The target was the fibronectin type III domain of human fibronectin type 3 and ankyrin repeat domains protein 1, a small fold built from beta strands. The site centered on two of those strands and the loop joining them, and the binder was an antibody Fv.

Target sequence: PPSKPHPPVVGKVTHHSIELYWDLEKKAKRQGPQEQWFRFSIEEEDPKMHTYGIIYTGYATKHVVEGLEPRTLYRFRLKVTSPSGECEYSPLVSVSTTREP

Starting antibody: VH: QVQLQQSGPGLVKPSQTLSLTCGISGDSITTDYTLWNWLRQSPSRGLEWLGRTYYKEKWDNDYAVSMKSRITINPDTSRNQFSLQLNSVTPEDTAVYYCARISPLSPEHTYYGMDVWGRGTLVTVSS VL: QSVLTQPPSASGTPGQRVTISCSGSSSFTVRNNINWYQQVPGKPPKLLIYYNDQRPSGVSDRFSGSKSGTSASLAISGLQSEDEADYYCEALDRRLYVTVFGGGTKLTVL

Backbone model:
Amino acid sequence: PPSKPHPPVVGKVTHHSIELYWDLEKKAKRQGPQEQWFRFSIEEEDPKMHTYGIIYTGYATKHVVEGLEPRTLYRFRLKVTSPSGECEYSPLVSVSTTREP
Amino acid sequence: QVQLQQSGPGLVKPSQTLSLTCGISGDSITTDYTLWNWLRQSPSRGLEWLGRTYYKEKWDNDYAVSMKSRITINPDTSRNQFSLQLNSVTPEDTAVYYCARISPLSPEHTYYGMDVWGRGTLVTVSS
Amino acid sequence: QSVLTQPPSASGTPGQRVTISCSGSSSFTVRNNINWYQQVPGKPPKLLIYYNDQRPSGVSDRFSGSKSGTSASLAISGLQSEDEADYYCEALDRRLYVTVFGGGTKLTVL
Repeated sequence: PPSKPHPPVVGKVTHHSIELYWDLEKKAKRQGPQEQWFRFSIEEEDPKMHTYGIIYTGYATKHVVEGLEPRTLYRFRLKVTSPSGECEYSPLVSVSTTREP
Repeated sequence: QVQLQQSGPGLVKPSQTLSLTCGISGDSITTDYTLWNWLRQSPSRGLEWLGRTYYKEKWDNDYAVSMKSRITINPDTSRNQFSLQLNSVTPEDTAVYYCARISPLSPEHTYYGMDVWGRGTLVTVSS
Repeated sequence: QSVLTQPPSASGTPGQRVTISCSGSSSFTVRNNINWYQQVPGKPPKLLIYYNDQRPSGVSDRFSGSKSGTSASLAISGLQSEDEADYYCEALDRRLYVTVFGGGTKLTVL
């Protein structure tokens, strides 16, 4: 299985969006031809049921989560999936959207 | 292996209360991360989720917006079952009613689906 | 009016690959995961795919799921006569904590 990734890093935050990036994973997870690259997913914790919604899956190391509510706490994790299908998860990162302008 | 056993009358008169029970074997109604649902199906409406009950430190419910004024779903932990009460029925409530379990399907208990279903109960609302 | 829209019918011949779509608004579909159910006439629905693309134990790998943007898709490869059934997509609306189903797709195997 892959090594445990670092949590995504919070970038720009607005009242309806949160930028996340995980460039630290790029060097180890993007080597060789593309079929050998790891896939990344951003998952959002459901605060009521403590399960996860899958927000993004792909090869990028940055994603802007949109359509969010203002003044709301969100928790995210990074999932990395090896080419063989084995996966591992980061710890959660917590971040709140801002108030409306 | 988890099984759901539905019971209740198949004929209800208009304006009365439809009442069904779903018994659970092979699992506990208080199992963590597990949700207990009622649904119905008719030719005109297809498959329609009605509501759920679940235990997470306390009992809680979610109901379909269209049903909130008429529906109650209650757990009965001593009998390991849960019930559906639907008040003031009309012929449009005629349907096959199902109970179903949502449970976690991944090792981390973070991905879920309706993995166990009762066999269905046809309830006809007619004079 | 269903939040999730499916074609009312689909068809194929044995051996072919068939896809069934499930569409919602971008705000709904991007943030919510899609499950798929198969219902053979006279039986309750059976979970076929959960969380967009995962197969539960015991489901043939001829069934696969995907989600891209505002749309989810169920694919059935190597179509067989026993695949003739109704197929429903479903999601938990994570904002309202209600479950919604698509209108269903009747698959006919010709």

Residues were numbered sequentially along each chain, not by an antibody scheme. Every structure and verdict here came from calculation, and none from a measurement.

The target presented acidic Glu43, Glu44 and Asp46, a loop carrying Lys48 and Met49, and a strand running from His50 to Ile55. At the start, CDR-H3 lay near Glu43, Thr51 and Tyr52, while CDR-H2 and CDR-L3 flanked the loop. VH Asp62 formed a salt bridge with Lys48, and VL Arg31 and Arg94 did so with Glu44. Each candidate was built on, and compared with, the best design so far, called the template.

## Candidate 1: VH 106 and 110

Isoleucine in place of VH Ser106 and aspartate in place of VH Thr110 were predicted to boost binding. In CDR-H3, Thr110 had rested against target Tyr52 and hydrogen-bonded to Arg77. Asp110 instead hydrogen-bonded to Thr51, lay along Tyr52 and Gly53, and paired its backbone with that of Tyr52, as VH Glu108 now did too. Position 106 had no lasting contact either way.

Elsewhere, VH Tyr33 gained Thr51 and VL Arg31 gained Gly67, while VH Leu35 drew back from Met49, VH Glu108 left Tyr89 and VL Asn33 lost its bond to Ile54. Main-chain pairing with an exposed strand was a plausible source of the gain, though neither swap was tested alone. This became the template.

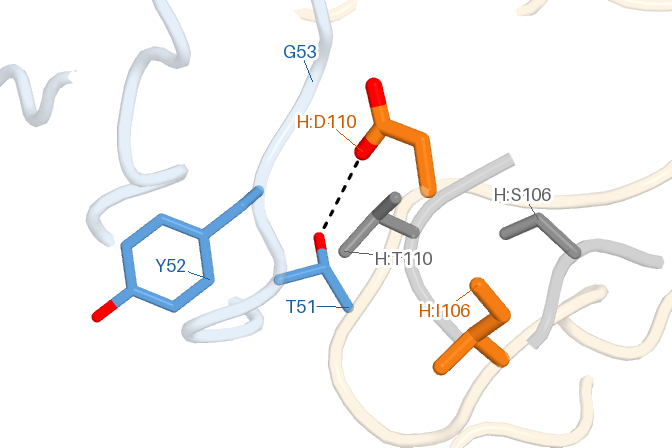
VH Thr110 to aspartate and Ser106 to isoleucine near target Thr51, Tyr52 and Gly53, with the old binder laid onto the new pose, old side chains gray, new ones orange and target residues blue. Throughout, dashed lines are the polar contacts of just the one model drawn; the text counts only contacts that most of the models share.

## Candidate 2: VH 109 and VL 95

Leucine in place of VH His109, with tyrosine in place of VL Arg95, was predicted to be severely damaging. His109 in CDR-H3 had hydrogen-bonded to target Glu43, and Arg95 in CDR-L3 had formed a salt bridge with Glu69. The variant could not be placed reliably, so its contacts were unknown. Leucine's side chain cannot hydrogen-bond and tyrosine has no positive charge, so both acids may have lost a partner.

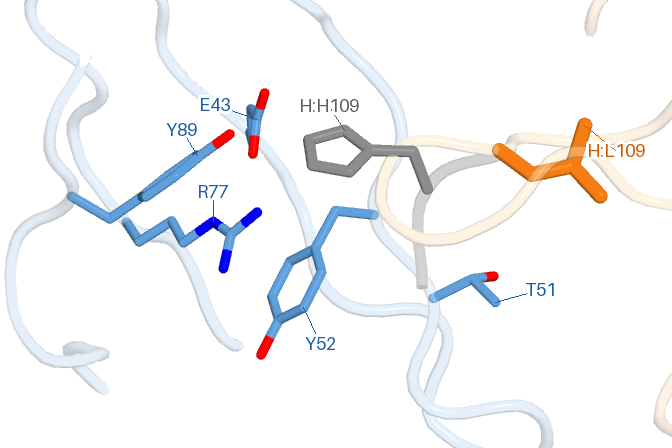
VH His109 to leucine, with target Glu43, Thr51, Tyr52, Arg77 and Tyr89.

## Candidate 3: VH 110 and VL 97

Asparagine in place of VH Asp110 and arginine in place of VL Tyr97 were computed to be highly unfavorable. Tyr97 in CDR-L3 had nestled against target Asp46, Lys48 and Met49, hydrogen-bonding to Asp46 and the Lys48 backbone. No dependable arrangement emerged for the variant. Asparagine could in principle have kept the bonds of Asp110 to Thr51 and Tyr52, which made the lost aromatic ring the likelier culprit.

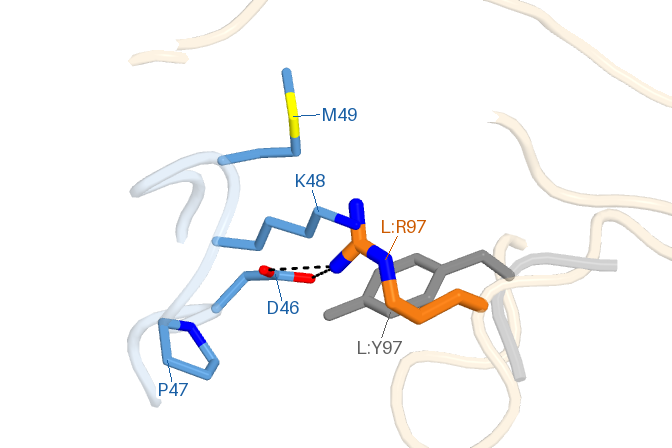
VL Tyr97 to arginine beside target Asp46, Pro47, Lys48 and Met49.

## Candidate 4: VH 35 and 108, VL 97

Valine in place of VH Leu35, leucine in place of VH Glu108 and arginine in place of VL Tyr97 were predicted to destabilize the complex greatly. Leu35 in CDR-H1 had only grazed target Met49, and Glu108 had bonded to Tyr52 through its backbone, which leucine also has. With the binding geometry unresolved, suspicion again fell on position 97. Arginine might seem a good match for Asp46, but it would also bring positive charge close to Lys48.

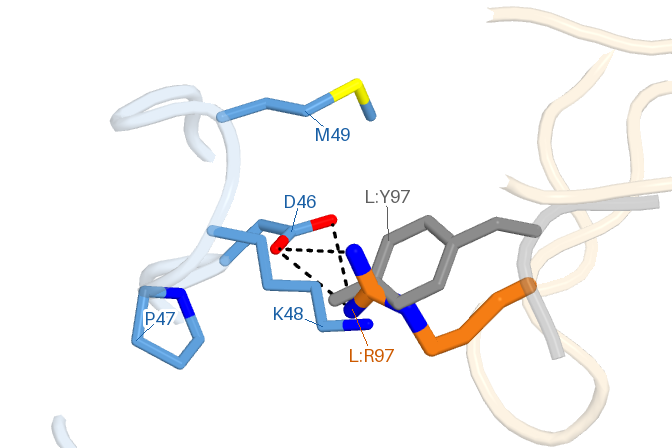
VL Tyr97 to arginine at the target segment from Asp46 to Met49.

## Candidate 5: VH 108 and VL 97

A steep drop in binding was predicted for tyrosine in place of VH Glu108 with arginine in place of VL Tyr97. The modelling settled on no trustworthy complex. Arg97 had now fared badly with different companions, suggesting that it could not reproduce the fit of Tyr97 against the target loop. Whether a bulky ring at 108 disturbed the pairing with Tyr52 remained open.

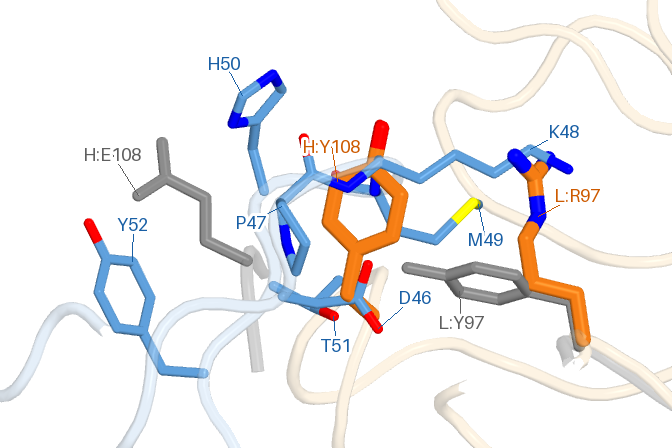
VL Tyr97 to arginine and VH Glu108 to tyrosine, laid onto the template's pose beside target Asp46 through Tyr52.

## Candidate 6: VH 56 and VL 97

Arginine in place of VH Lys56, together with asparagine in place of VL Tyr97, was predicted to diminish binding sharply. Lys56 in CDR-H2 had leaned on target Met49, and arginine preserved its charge. The variant's position was too uncertain to read contacts from. Asparagine is polar but short, and probably could not both reach Asp46 and cover Lys48 and Met49.

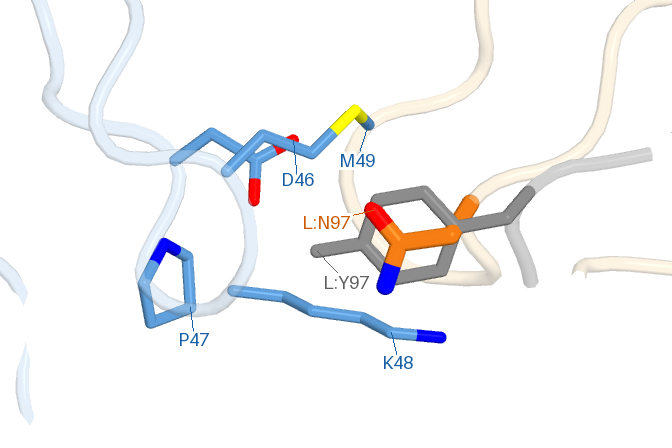
VL Tyr97 to asparagine near target Asp46, Pro47, Lys48 and Met49.

## Candidate 7: VH 35, 57 and 108

Methionine in place of VH Leu35, glutamine in place of VH Glu57 and aspartate in place of VH Glu108 were predicted to be advantageous. Asp108 kept the backbone bond to target Tyr52, and neighboring VH His109 newly settled against that tyrosine. Met35 did not retain even the faint touch of Leu35 on Met49, and position 57 in CDR-H2 stayed out of contact. The shorter acid may have helped seat CDR-H3, but the contacts explained little. All three swaps entered the template.

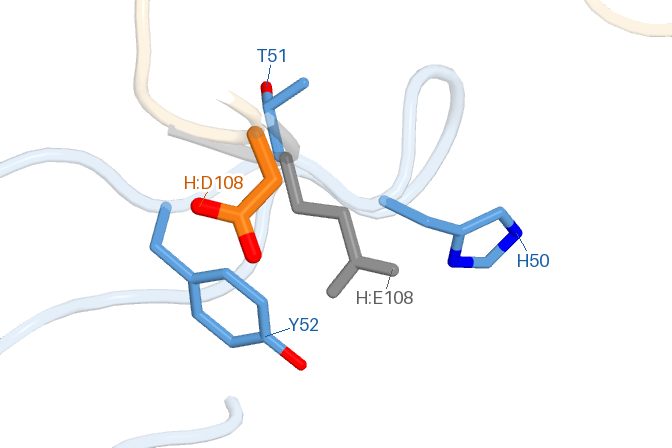
VH Glu108 to aspartate alongside target His50, Thr51 and Tyr52.

## Candidate 8: VL 30 and 33

Aspartate in place of VL Val30 and tyrosine in place of VL Asn33 were computed to be unfavorable. In CDR-L1, Tyr33 reached target Gly53 and Ile54 and bonded to the Ile54 backbone, where Asn33 had been idle. VH His109 also gained Ile54. However, Asp30 gave up the contact of Val30 with Glu66, VL Arg31 left Gly67, and VL Tyr97 lost its bond to the Lys48 backbone. Repulsion between Asp30 and Glu66, or a shift forced by the larger ring, may have outweighed the additions.

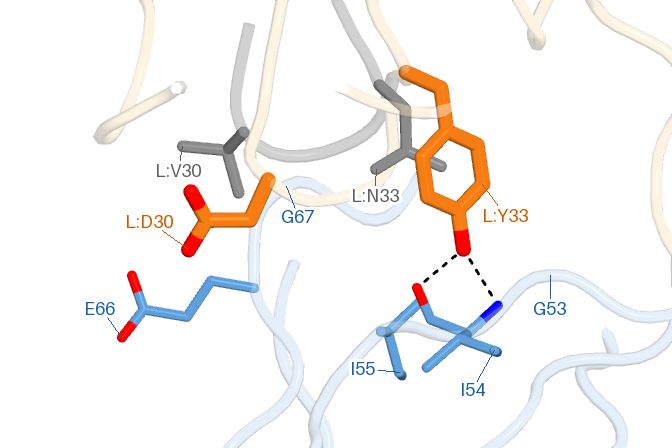
VL Asn33 to tyrosine and Val30 to aspartate, with target Gly53, Ile54, Ile55, Glu66 and Gly67.

## Candidate 9: VL 94 and 97

Histidine in place of VL Arg94 and leucine in place of VL Tyr97 were predicted to be very damaging. In this template Arg94 only skimmed target Glu44, Asp46 and Gly53 to Ile55, while Tyr97 held Asp46 and Lys48. The variant yielded no credible docking. Leucine offered hydrophobic bulk without a hydroxyl for Asp46, and histidine would carry little charge near the acids, so either could have contributed.

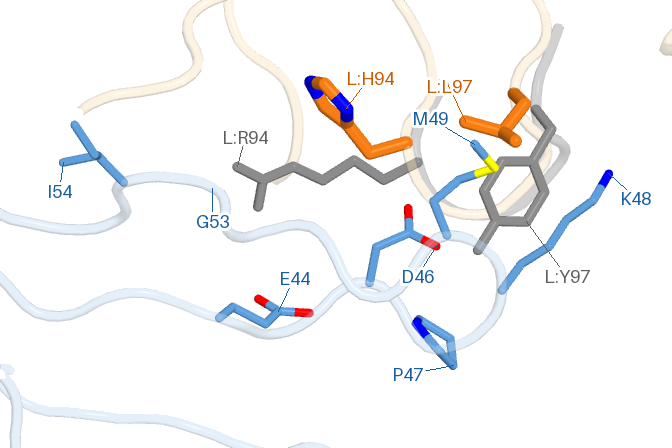
VL Arg94 to histidine and Tyr97 to leucine, laid onto the template's pose near target Glu44, Asp46, Lys48, Met49 and Ile54.

## Candidate 10: VH 108 and 110

Glutamate in place of VH Asp108, with phenylalanine in place of VH Asp110, was predicted to destabilize the complex. Both positions kept their backbone bonds to target Tyr52. Phe110 lay against Met49 and Thr51 rather than Gly53, and VH His109 gained Ile54. The contacts gave no clear reason for the decline. The ring may have suited the strand less than a compact polar group, or restoring Glu108 may have undone part of the earlier gain.

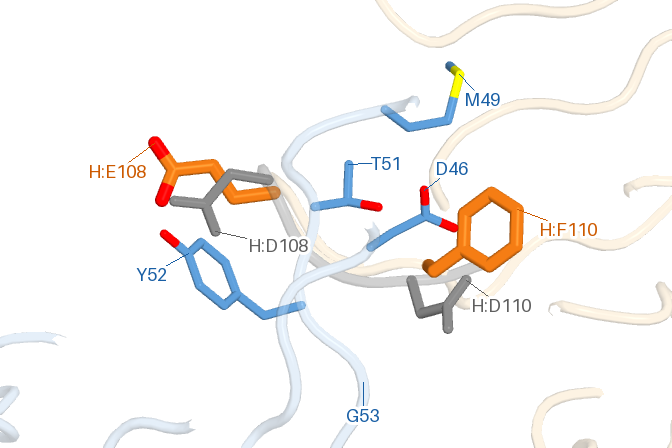
VH Asp110 to phenylalanine and Asp108 to glutamate, with target Asp46, Met49, Thr51, Tyr52 and Gly53.

## Candidate 11: VH 110 and VL 94

Leucine in place of VH Asp110 and lysine in place of VL Arg94 were predicted to diminish binding. Leu110 merely brushed target Tyr52, without the backbone bond or the Gly53 contact, and VH His109 slipped off Tyr52. Lys94 kept the charge but none of the light contacts of Arg94. CDR-H3 appeared to have loosened from the strand, although the lysine may have shared the blame.

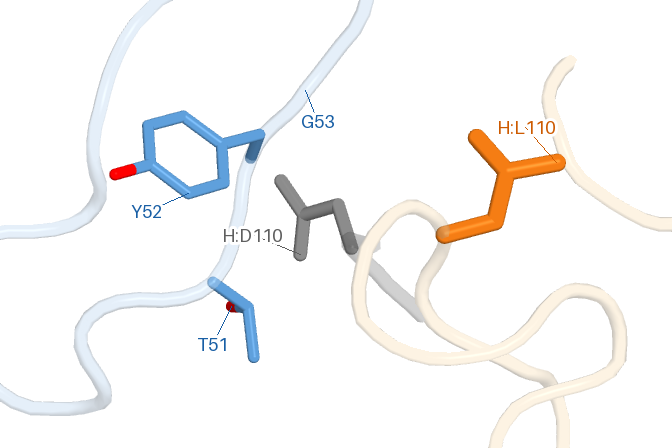
VH Asp110 to leucine near target Thr51, Tyr52 and Gly53.

## Candidate 12: VH 54 and 56

Arginine in place of VH Tyr54 and histidine in place of VH Lys56 were predicted to stabilize the complex. In CDR-H2, Arg54 stayed against target Met49 but dropped the hydrogen bond of Tyr54 to Lys48. His56 rested on His50, whereas Lys56 had touched Met49 and bonded to its backbone. VH Met35 and VL Tyr97 both closed onto Met49, though Tyr97 lost its bond to the Lys48 backbone. Better enclosure of the hydrophobic methionine may have repaid the lost hydrogen bonds. Both swaps were carried forward.

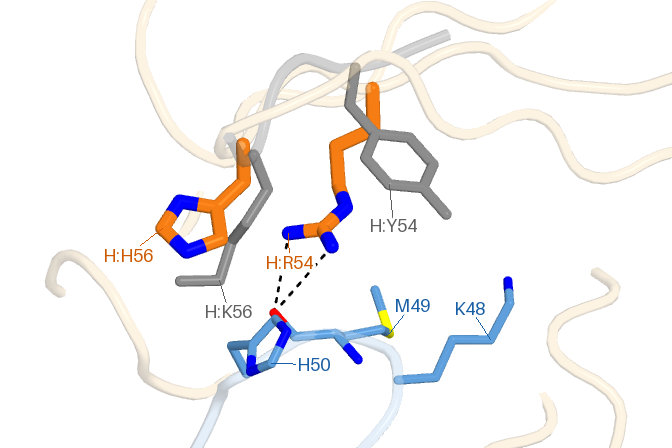
VH Tyr54 to arginine and Lys56 to histidine beside target Lys48, Met49 and His50.

## Candidate 13: VH 110 and VL 31

Leucine in place of VH Asp110, this time with glutamine in place of VL Arg31, was computed to be strongly unfavorable. Asp110 had touched the target strand only lightly in this template, but Arg31 in CDR-L1 had formed a salt bridge with Glu44 and lain across Gly67 and Leu68. No reliable complex was obtained. Leu110 had accompanied a smaller decline before, hinting that neutralizing Arg31 was costly, though the backgrounds differed.

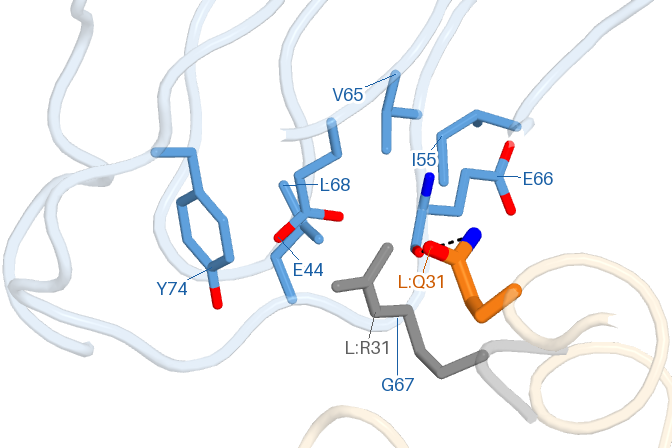
VL Arg31 to glutamine, with target Glu44, Ile55, Val65 to Leu68 and Tyr74.

## Candidate 14: VH 30 and VL 29

Serine in place of VH Thr30 and isoleucine in place of VL Thr29 were computed to be favorable. Neither position, in CDR-H1 and CDR-L1 respectively, held a persistent target contact before or after. Nearby VH Tyr33 gained a hydrogen bond to the backbone of target His50. Any benefit was presumably indirect, perhaps through loop shape, and could not be assigned to one swap. This became the template.

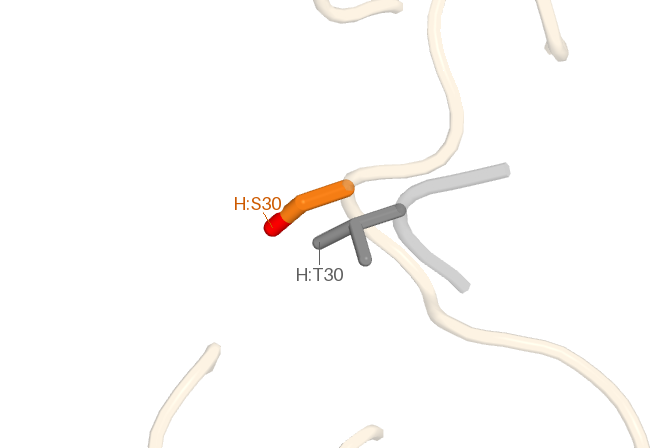
VH Thr30 to serine, with no target residue close enough to be drawn.

## Candidate 15: VH 33, VL 51 and 95

Valine in place of VH Tyr33, phenylalanine in place of VL Tyr51 and tyrosine in place of VL Arg95 were predicted to weaken binding greatly. Tyr33 had bonded to the target's His50 backbone and covered Thr51, while Tyr51 in CDR-L2 had bonded to the Ile54 backbone and rested on that residue. The variant's placement was unreliable. It lacked both hydroxyls and the charge that had paired with Glu69, and any of these losses could have mattered.

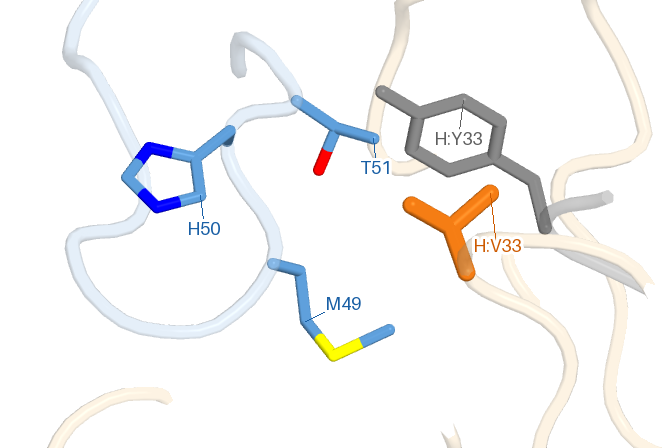
VH Tyr33 to valine near target Met49, His50 and Thr51.

## Candidate 16: VH 56 and VL 97

Tyrosine in place of VH His56 and tryptophan in place of VL Tyr97 were predicted to be highly damaging. Trp97 still covered target Asp46, Lys48 and Met49, but without the hydrogen bond to Asp46. Tyr56 kept His50 and added Met49, and VH Asp110 gained contact with Tyr52. Meanwhile VH Tyr33 lost its bond to His50, VH Met35 left Met49, and VH Arg54 lost a bond to the Met49 backbone and sat near like-charged Lys48. The larger rings probably crowded the loop, and an aromatic face at 97 seemed insufficient without the hydroxyl.

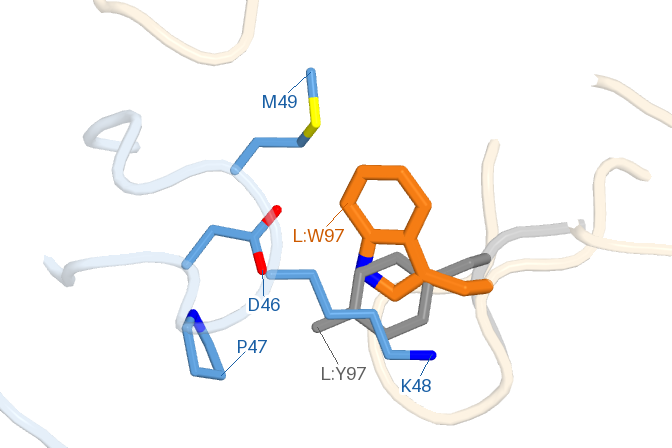
VL Tyr97 to tryptophan against target Asp46, Pro47, Lys48 and Met49.

## The resulting design

Candidate 14 was the best overall, with a confidently modelled interface and predicted binding far better than the start. It carried VH Ser30, Met35, Arg54, His56, Gln57, Ile106, Asp108 and Asp110, plus VL Ile29.

Final antibody: VH: QVQLQQSGPGLVKPSQTLSLTCGISGDSISTDYTMWNWLRQSPSRGLEWLGRTRYHQKWDNDYAVSMKSRITINPDTSRNQFSLQLNSVTPEDTAVYYCARISPLIPDHDYYGMDVWGRGTLVTVSS VL: QSVLTQPPSASGTPGQRVTISCSGSSSFIVRNNINWYQQVPGKPPKLLIYYNDQRPSGVSDRFSGSKSGTSASLAISGLQSEDEADYYCEALDRRLYVTVFGGGTKLTVL

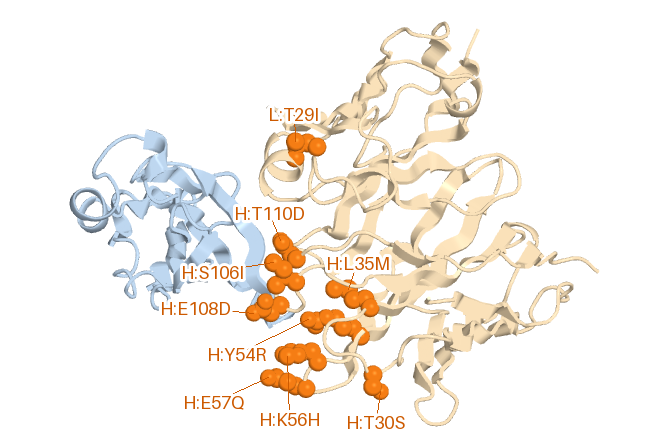
The whole final complex, with the target pale blue, the binder pale orange and side chains that differ from the start as orange spheres.

## What the predictions favored

Since swaps always came in groups, these preferences were inferences. At the target loop, the predictions favored a ring with a hydroxyl at VL 97, covering Lys48 and Met49 while bonding to Asp46. Every candidate replacing that tyrosine fared much worse. Met49 suited a snug, largely nonpolar surround from VH Met35, the stem of VH Arg54 and VL Leu92, with VH His56 on His50 and VH Asp62 pairing with Lys48.

Along the strand, they favored main-chain recognition: compact aspartates at VH 108 and 110 pairing their backbones with Tyr52, and tyrosines at VH 33 and VL 51 bonding to the backbones of His50 and Ile54. VH Tyr112 added a bond to Thr51. The target's acids called for positive or hydrogen-donating partners, namely VL Arg31 and Arg94 for Glu44, VL Arg95 for Glu69 and VH His109 for Glu43.

The changes to avoid were removing those charges and hydroxyls, putting bulky hydrophobes at VH 110, and possibly placing an acid near Glu66 or enlarging the rings around Met49. Added contacts did not improve predicted binding when established ones were lost in exchange.